The starting design is a nanobody that sits against the FAD assembly factor SdhE from Tistrella, gripping it with all three CDR loops and part of its framework.

Target sequence: MAEDLEIRRRRLRYQSWYRGCKETDILFGKFADAWIDRFDADQLDAFEALLDESDVDLYNWLSGREPLPEDLADNPVMKMMMQFDVATAPDRGLAEGGLGGA

Starting nanobody: EVQLQASGGGFVQPGGSLRLSCAASGYTISYYAMGWFRQAPGKEREFVSAINNGPDETTYYADSVKGRFTISRDNSKNTVYLQMNSLRAEDTATYYCAPVLLLLLAELGSDYYYWGQGTQVTVSS

A model of the two together, with the target as the first chain:
Amino acid sequence: MAEDLEIRRRRLRYQSWYRGCKETDILFGKFADAWIDRFDADQLDAFEALLDESDVDLYNWLSGREPLPEDLADNPVMKMMMQFDVATAPDRGLAEGGLGGA
Amino acid sequence: EVQLQASGGGFVQPGGSLRLSCAASGYTISYYAMGWFRQAPGKEREFVSAINNGPDETTYYADSVKGRFTISRDNSKNTVYLQMNSLRAEDTATYYCAPVLLLLLAELGSDYYYWGQGTQVTVSS
């Protein structure tokens, strides 16, 4: 009954790129491209929970424009996405737009 | 309502020191990697320093400020600090604090971010 991990990674990677909002497509798509192959099933559960949230809410929470709900603050993938070295790491396809290739 | 308030700027001689503070209201900064950025007139905003959301709170610095500036945070006061030593004329700018991810989202073309009020640092002999 459980989805194969490799099939699940491909599905969630696709869903990250095709959310329908430019900012969150790029943010989540680039993050998934860099990290999803390292995720175990628990991390995939945590990531899928984030992908179920609305783009407006995710933008506001990740940027700090709105308070992050406690259940999402405890989400290990949300914590990871907000780290400096993860946010600026080798998603180098955004180098011209990011923190200057830092 | 989320707000970031930078303060502690002023006029200082070259070689002097200042300590900037950034108090957050409306959200918990311990969840975020926080950064200091600066902008001089006619120039683009540039990265100065960042501190991770933990548990290590690893710090990062632009090459131009390494060894002179120290970032820190006090999560119990919901505040980030920037200690600036050995100040130079080229450090003159308005200094802002923000979550690091806000900068990335802003560069994707969204106008939903708010940098808050900056604090002016002027280094002049």
């Amino acid at each position: 009954m459980a989805e194969d991990l490799e099939i699940r990674r491909r599905r969630l990677r696709y869903q990250s790129w095709y959310r329908g909002c430019k900012e969150t497509d790029i943010l989540f798509g680039k993050f998934a491209d860099a990290w999803i192959d390292r995720f175990d099933a628990d991390q995939l559960d945590a990531f899928e929970a984030l992908l179920d949230e609305s783009d407006v809410d995710l933008y506001n929470w990740l940027s700090g424009r709105e308070p992050l709900p406690e259940d999402l603050a405890d989400n290990p993938v949300m914590k990871m996405m907000m780290q400096f070295d993860v946010a600026t790491a080798p998603d180098r396809g955004l180098a011209e737009g990011g923190l200057g290739g830092a | 309502e989320v707000q970031l308030q930078a303060s502690g700027g002023g006029f200082v001689q070259p070689g002097g020191s200042l300590r900037l503070s950034c108090a957050a209201s409306g959200y918990t900064i311990s969840y975020y990697a926080m950064g200091w950025f600066r902008q001089a007139p006619g120039k683009e905003r540039e990265f100065v320093s960042a501190i991770n959301n933990g548990p290590d709170e690893t710090t990062y610095y632009a090459d131009s400020v390494k060894g002179r500036f120290t970032i820190s945070r006090d999560n119990s006061k919901n505040t980030v600090y920037l200690q600036m030593n050995s100040l130079r004329a080229e450090d003159t700018a308005t200094y802002y604090c923000a979550p690091v991810l806000l900068l990335l989202l802003a560069e994707l073309g969204s106008d939903y971010y708010y940098w808050g009020q900056g604090t002016q640092v002027t280094v002049s002999s």

Numbering runs sequentially along each chain, without an antibody scheme. Nothing here is measured: every structure and outcome is a computed prediction.

The binder's A33, F47, A50, N52, Y60 and V100 surround target F84. In CDR1, Y32 hydrogen-bonds to the backbone of target W61, while CDR3 leucines lie against target E23, I26, L27, Y59 and L62. This design is the current lead until a variant improves on it. Swapped residues always belong to the binder.

What is the net effect of G54->S in CDR2 with V100->A in CDR3? A predicted gain in binding, so both swaps carry forward. Position 54 makes no lasting contact either way, and A100 still touches target F84. The binder shifts, bringing L103 onto target F84 and L104 onto target T88. The smaller alanine may make room, though neither swap is tested alone.

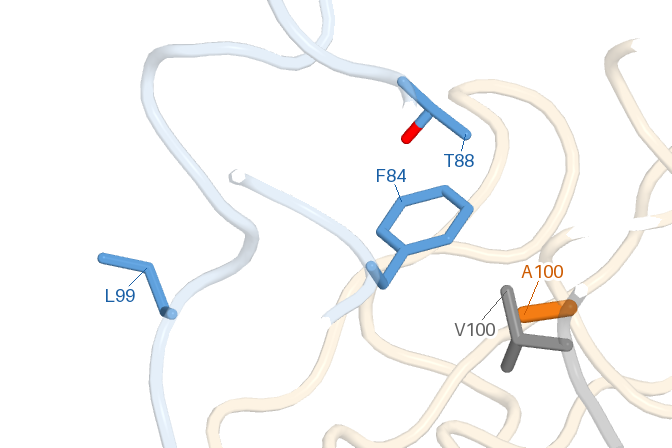
V100->A near target F84, T88 and L99, with the old side chain gray, the new one orange and target residues blue. Throughout, dashed lines are the polar contacts of just the one model drawn; a bond that most other predictions lack is treated as absent in the text.

Do L102->Y, L104->K and L105->I in CDR3 strengthen binding? No, predicted binding gets weaker. Y102 keeps target S63 and K104 adds target L27, but I105 holds only target Y59, giving up E23 and L27. Isoleucine branches nearer the backbone and may lack leucine's reach.

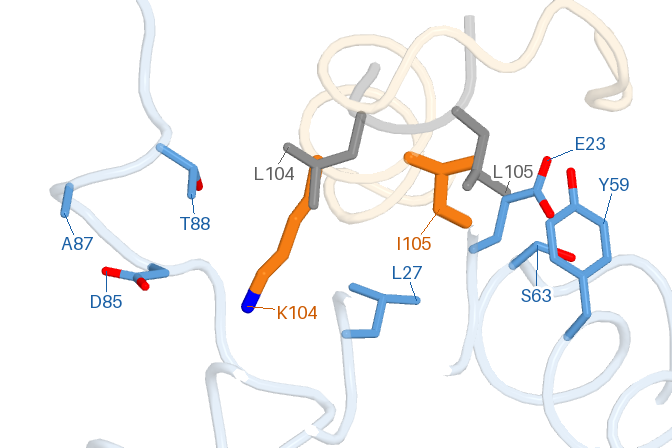
L104->K and L105->I near target E23, L27, Y59 and T88.

How would Y32->H in CDR1, with L101->Y, S110->A and Y112->W in CDR3, change the interaction? It is predicted to weaken sharply, leaving no reliable placement. In the current lead, Y32 bonds to target W61, L101 touches target L62 and Y112 meets target Y59. Histidine may miss that bond, or the larger rings may crowd the interface.

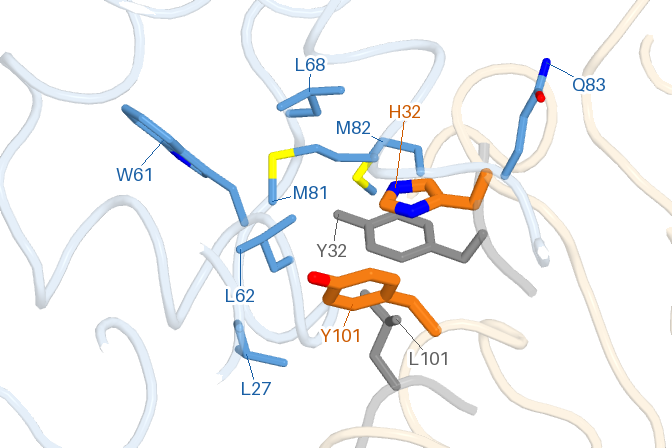
Y32->H and L101->Y near target W61, L62 and M82.

Is a variant with N52->Y in CDR2 and L102->S, L105->I and Y112->W in CDR3 stronger or weaker than the current lead? Much weaker in the prediction, with its position uncertain. N52 hydrogen-bonds to target D85 and the F84 backbone, an arrangement tyrosine probably cannot copy. The leucines' contacts with target S63 and L27 are also at stake.

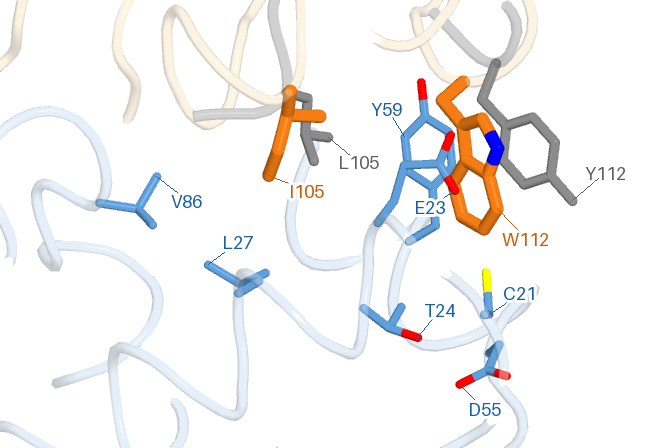
Y112->W and L105->I near target E23, L27 and Y59.

What's the likely effect of Y27->A and I29->L in CDR1, with S54->G in CDR2? Likely a gain in predicted binding, making this the current lead. Position 27 releases target G64, and framework V2 takes over as the binder moves. L29 has no stable contact, and the restored G54 only grazes target Q83. These contacts do not explain the gain.

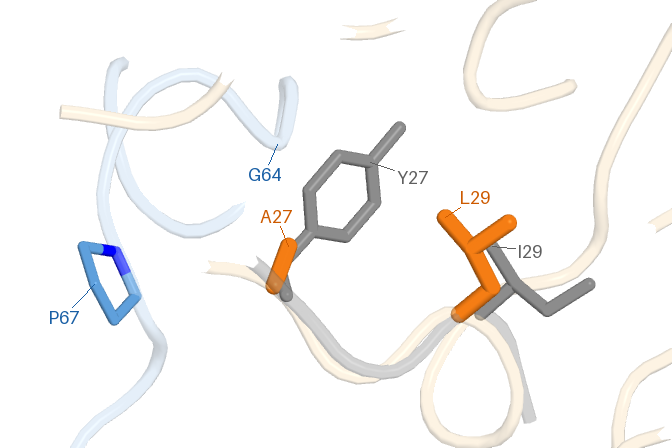
Y27->A and I29->L near target G64 and P67.

Would N52->G in CDR2, with A100->P, E107->Q and Y112->E in CDR3, help or hurt? Hurt badly, by prediction, and no clear arrangement emerges. Neutral glutamine cannot keep E107's salt bridge to target K30. Glutamate replaces a ring lying against the similarly acidic target E23, and proline may distort the loop.

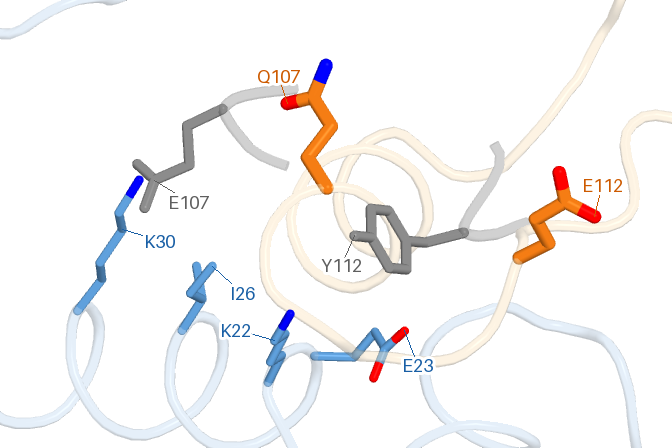
Y112->E and E107->Q laid onto the earlier pose, near target K22, E23, I26 and K30.

What is the net effect of G26->A and Y32->H in CDR1, with L101->D and L105->H in CDR3? A large predicted loss, without a dependable placement. Both leucines touch target L27, and L101 also meets target L62. Burying polar or charged groups on this greasy patch is probably costly, and Y32's bond is again at risk.

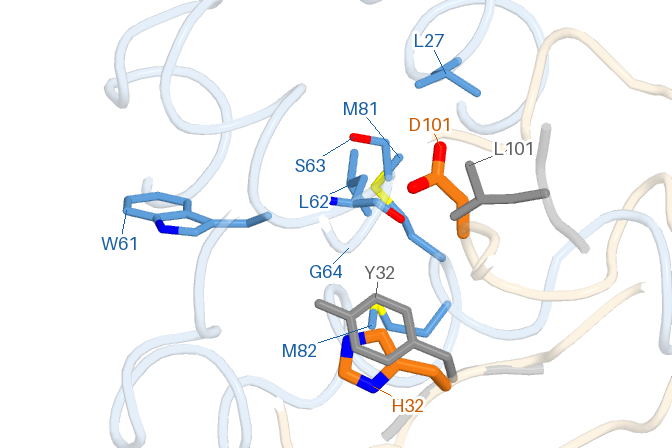
L101->D and Y32->H laid onto the earlier pose, near target L27, W61, L62 and M82.

Do A50->D in CDR2 and L105->A in CDR3 strengthen binding? No, modelled binding falls steeply and the docking becomes uncertain. Alanine is probably too short to cover target E23, I26 and L27 as L105 does. A50 has no persistent contact in the current lead, but it starts out beside target F84, an unwelcoming neighbor for a charge.

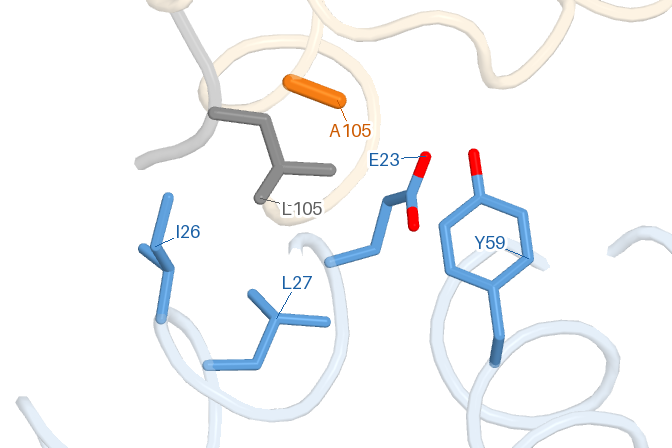
L105->A laid onto the earlier pose, near target E23, I26, L27 and Y59.

How would Y32->G in CDR1 and L103->R in CDR3 change the interaction? The prediction is a severe weakening. Glycine loses the bond to target W61 and the packing on L62 and G64, merely brushing M82 and Q83. Arginine gives up target L99 and hardly reaches D85, so little seems to replace what is lost.

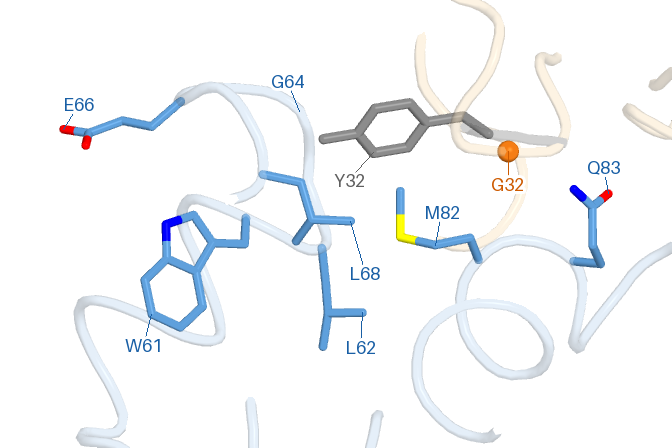
Y32->G near target W61, L62, G64 and M82.

Is a variant with N52->G and N53->T in CDR2, plus A100->P and E107->R in CDR3, stronger or weaker? Far weaker as computed, with no trustworthy position. N53's hydrogen bond to target Q83 is at risk, and arginine puts a positive charge where E107 pairs with target K30, plausibly turning attraction into repulsion.

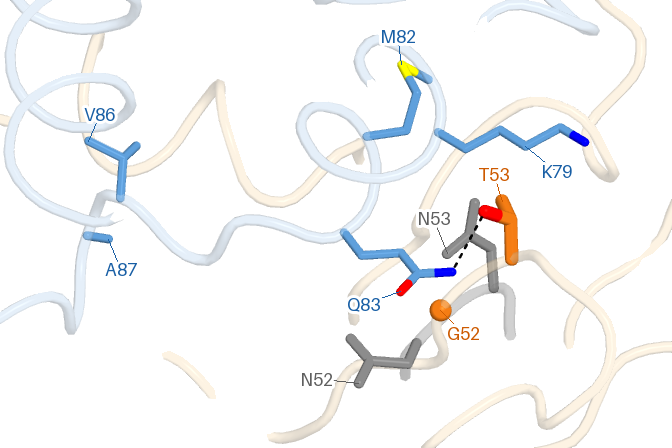
N53->T and N52->G near target M82, Q83 and V86.

What's the likely effect of Y31->S in CDR1, with L102->I, E107->G and L108->T in CDR3? Likely a heavy loss in predicted binding. S31 leaves target L68 and A73, G107 drops the bridge to target K30, and T108 keeps target I26 but loses K22 and E23. I102 rests on target S63 and binder S110 gains a bond to target E23, apparently too little to offset the shortened side chains.

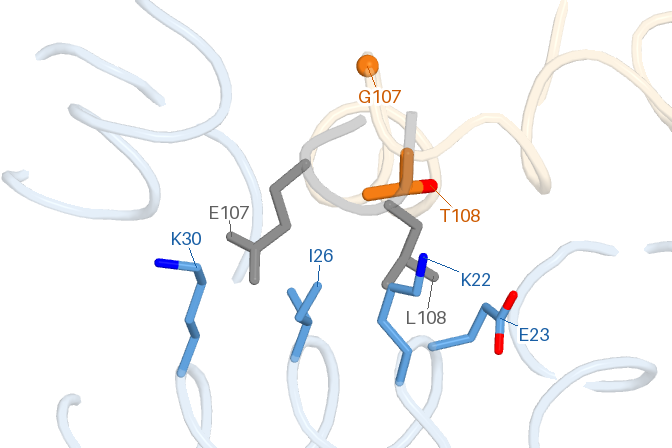
L108->T and E107->G near target K22, E23, I26 and K30.

Would N52->W and G54->N in CDR2, with A100->F and L103->Y in CDR3, help or hurt? They are expected to hurt greatly, and the binder finds no convincing seat. N52 and G54 only skim target Q83, while L103 touches target L99. Although light contact suggests spare room, these large rings may simply not fit.

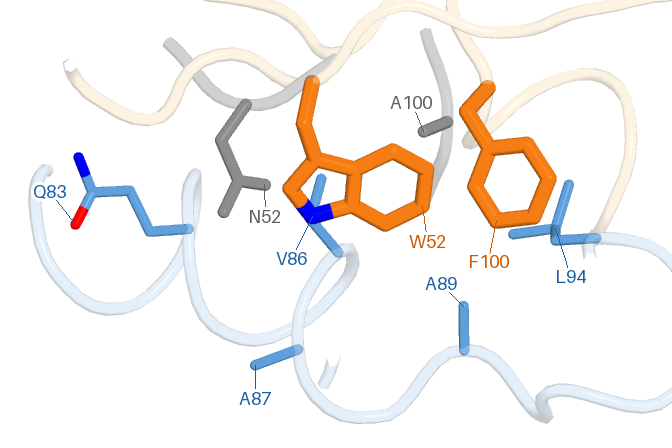
N52->W and A100->F near target Q83, V86 and A87.

What is the net effect of A50->R in CDR2 with L101->P in CDR3? A steep predicted loss, with the placement unresolved. Proline restricts the backbone and probably cannot match L101's reach to target L27 and L62. Position 50 again receives a charge, so either swap could be responsible.

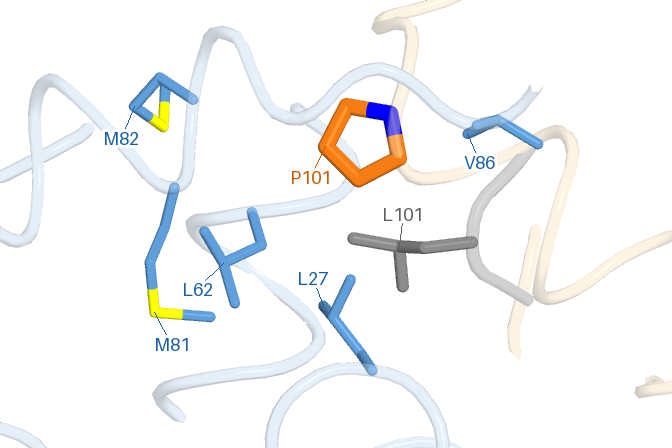
L101->P near target L27, L62 and M82.

Do G26->P and Y32->N in CDR1, N53->S in CDR2 and Y112->D in CDR3 strengthen binding? Yes, predicted binding strengthens, and this becomes the current lead. N32 keeps the bond to target W61's backbone with less bulk, and S53 bonds to target Q83 through both backbone and side chain. P26 has no steady partner, and D112 releases target E23 and Y59. CDR1 resettles, perhaps helped by the smaller residue at 32: A27 meets target P67, L29 meets target G64 and Y31 bonds to target E70.

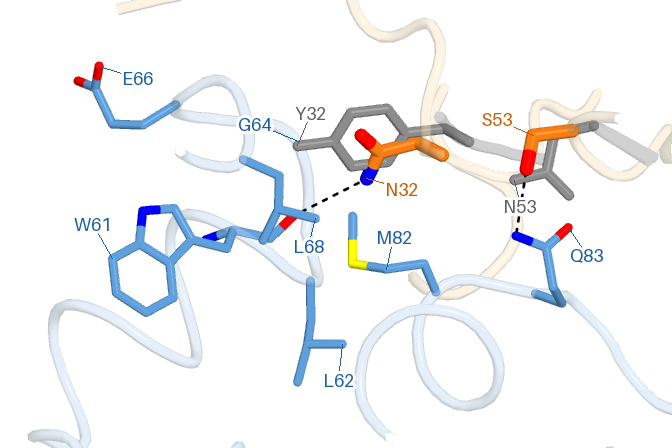
Y32->N and N53->S near target W61, M82 and Q83.

How would T28->Y and Y31->V in CDR1, with L103->V and A106->N in CDR3, change the interaction? It would weaken markedly in the prediction, with no well-defined complex. T28 and A106 make little or no contact. However, valine lacks the hydroxyl and ring Y31 offers target E70, L68 and A73, and it may fall short of L103's partners, target F84 and P90.

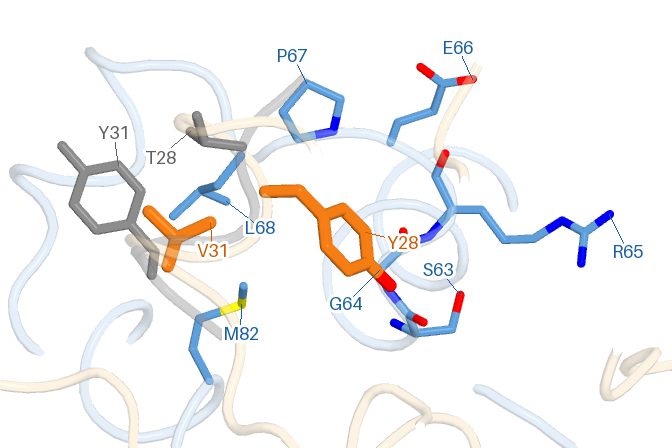
Y31->V and T28->Y laid onto the earlier pose, near target E66, P67 and L68.

Is a variant with P99->I, L102->P, L104->Q and L108->K in CDR3 stronger or weaker? Predicted to be far weaker, and its location is doubtful. P99 and L102 both touch target S63, and moving the proline may reshape the loop. Glutamine makes the contact with target L27 and P90 more polar, while lysine puts a like charge beside target K22.

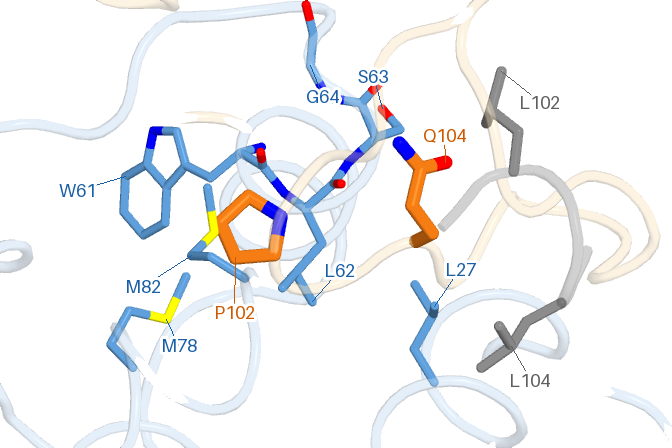
L102->P and L104->Q laid onto the earlier pose, near target L27, L62 and S63.

What's the likely effect of restoring the starting residues with A27->Y and N32->Y in CDR1, S53->N in CDR2 and A100->V in CDR3? Likely a large drop in predicted binding. Y27 still touches target P67 and Y32 still bonds to target W61. But N53 loses the bonds to target Q83, V100 slips off target F84, and Y31's bond to target E70 disappears as the binder shifts.

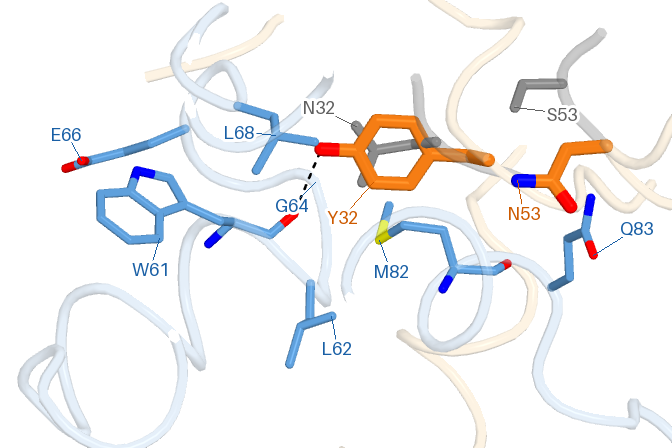
N32->Y and S53->N near target W61, G64, M82 and Q83.

Would N32->Y and A100->V by themselves help or hurt? Hurt considerably, according to the prediction. Both keep their contacts, and Y32 even adds target G64. Yet A27, L29 and Y31 lose their links to target P67, G64 and E70. Extra bulk at one or both positions seems to unsettle CDR1.

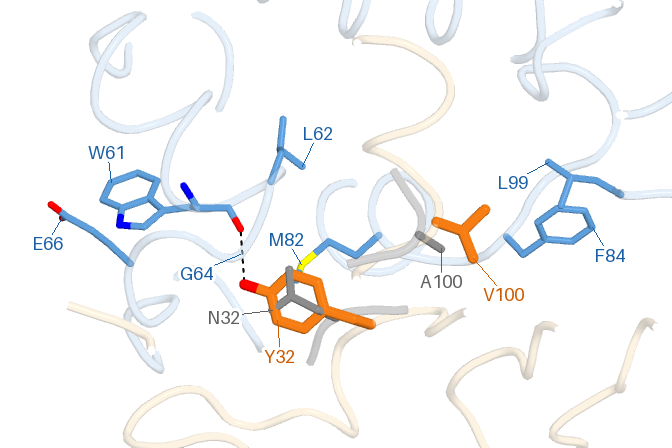
N32->Y and A100->V near target W61, G64, M82 and F84.

The best design overall carries G26->P, Y27->A, I29->L, Y32->N, N53->S, V100->A and Y112->D. It is predicted to bind far better than the start, and its modelled interface is moderately confident.

Final nanobody: EVQLQASGGGFVQPGGSLRLSCAASPATLSYNAMGWFRQAPGKEREFVSAINSGPDETTYYADSVKGRFTISRDNSKNTVYLQMNSLRAEDTATYYCAPALLLLLAELGSDDYYWGQGTQVTVSS

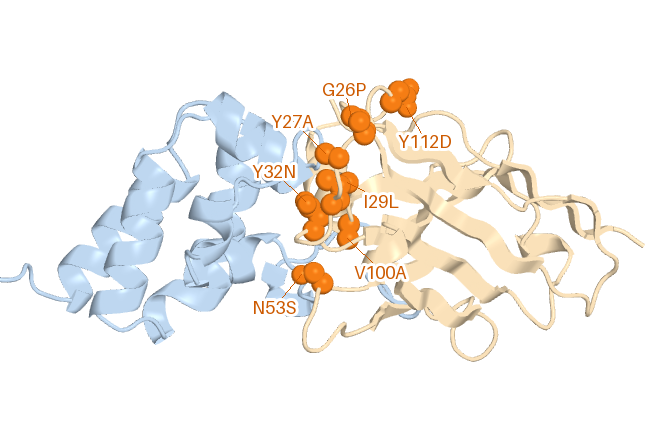
The whole final complex, with the target pale blue, the binder pale orange and side chains that differ from the start as orange spheres.

Because swaps come in groups, the lessons for single positions are inferences. The predictions favor enclosing target F84 with the binder's aromatic F47 and Y60, small A33, A50 and A100, and L103. They favor compact hydrogen-bonding residues at binder positions 32, 52 and 53, facing target W61, F84 and Q83, and tyrosine at 31 for target L68, E70 and A73. In CDR3, they favor leucines at 101, 104, 105 and 108 over the surface formed by target I26, L27, Y59 and L62, with glutamate at 107 opposite target K30. They argue against shortening or charging those leucines, adding prolines to CDR3, placing a charge at 50, stripping position 32 to glycine, or crowding 32, 52 and 100 with bulk.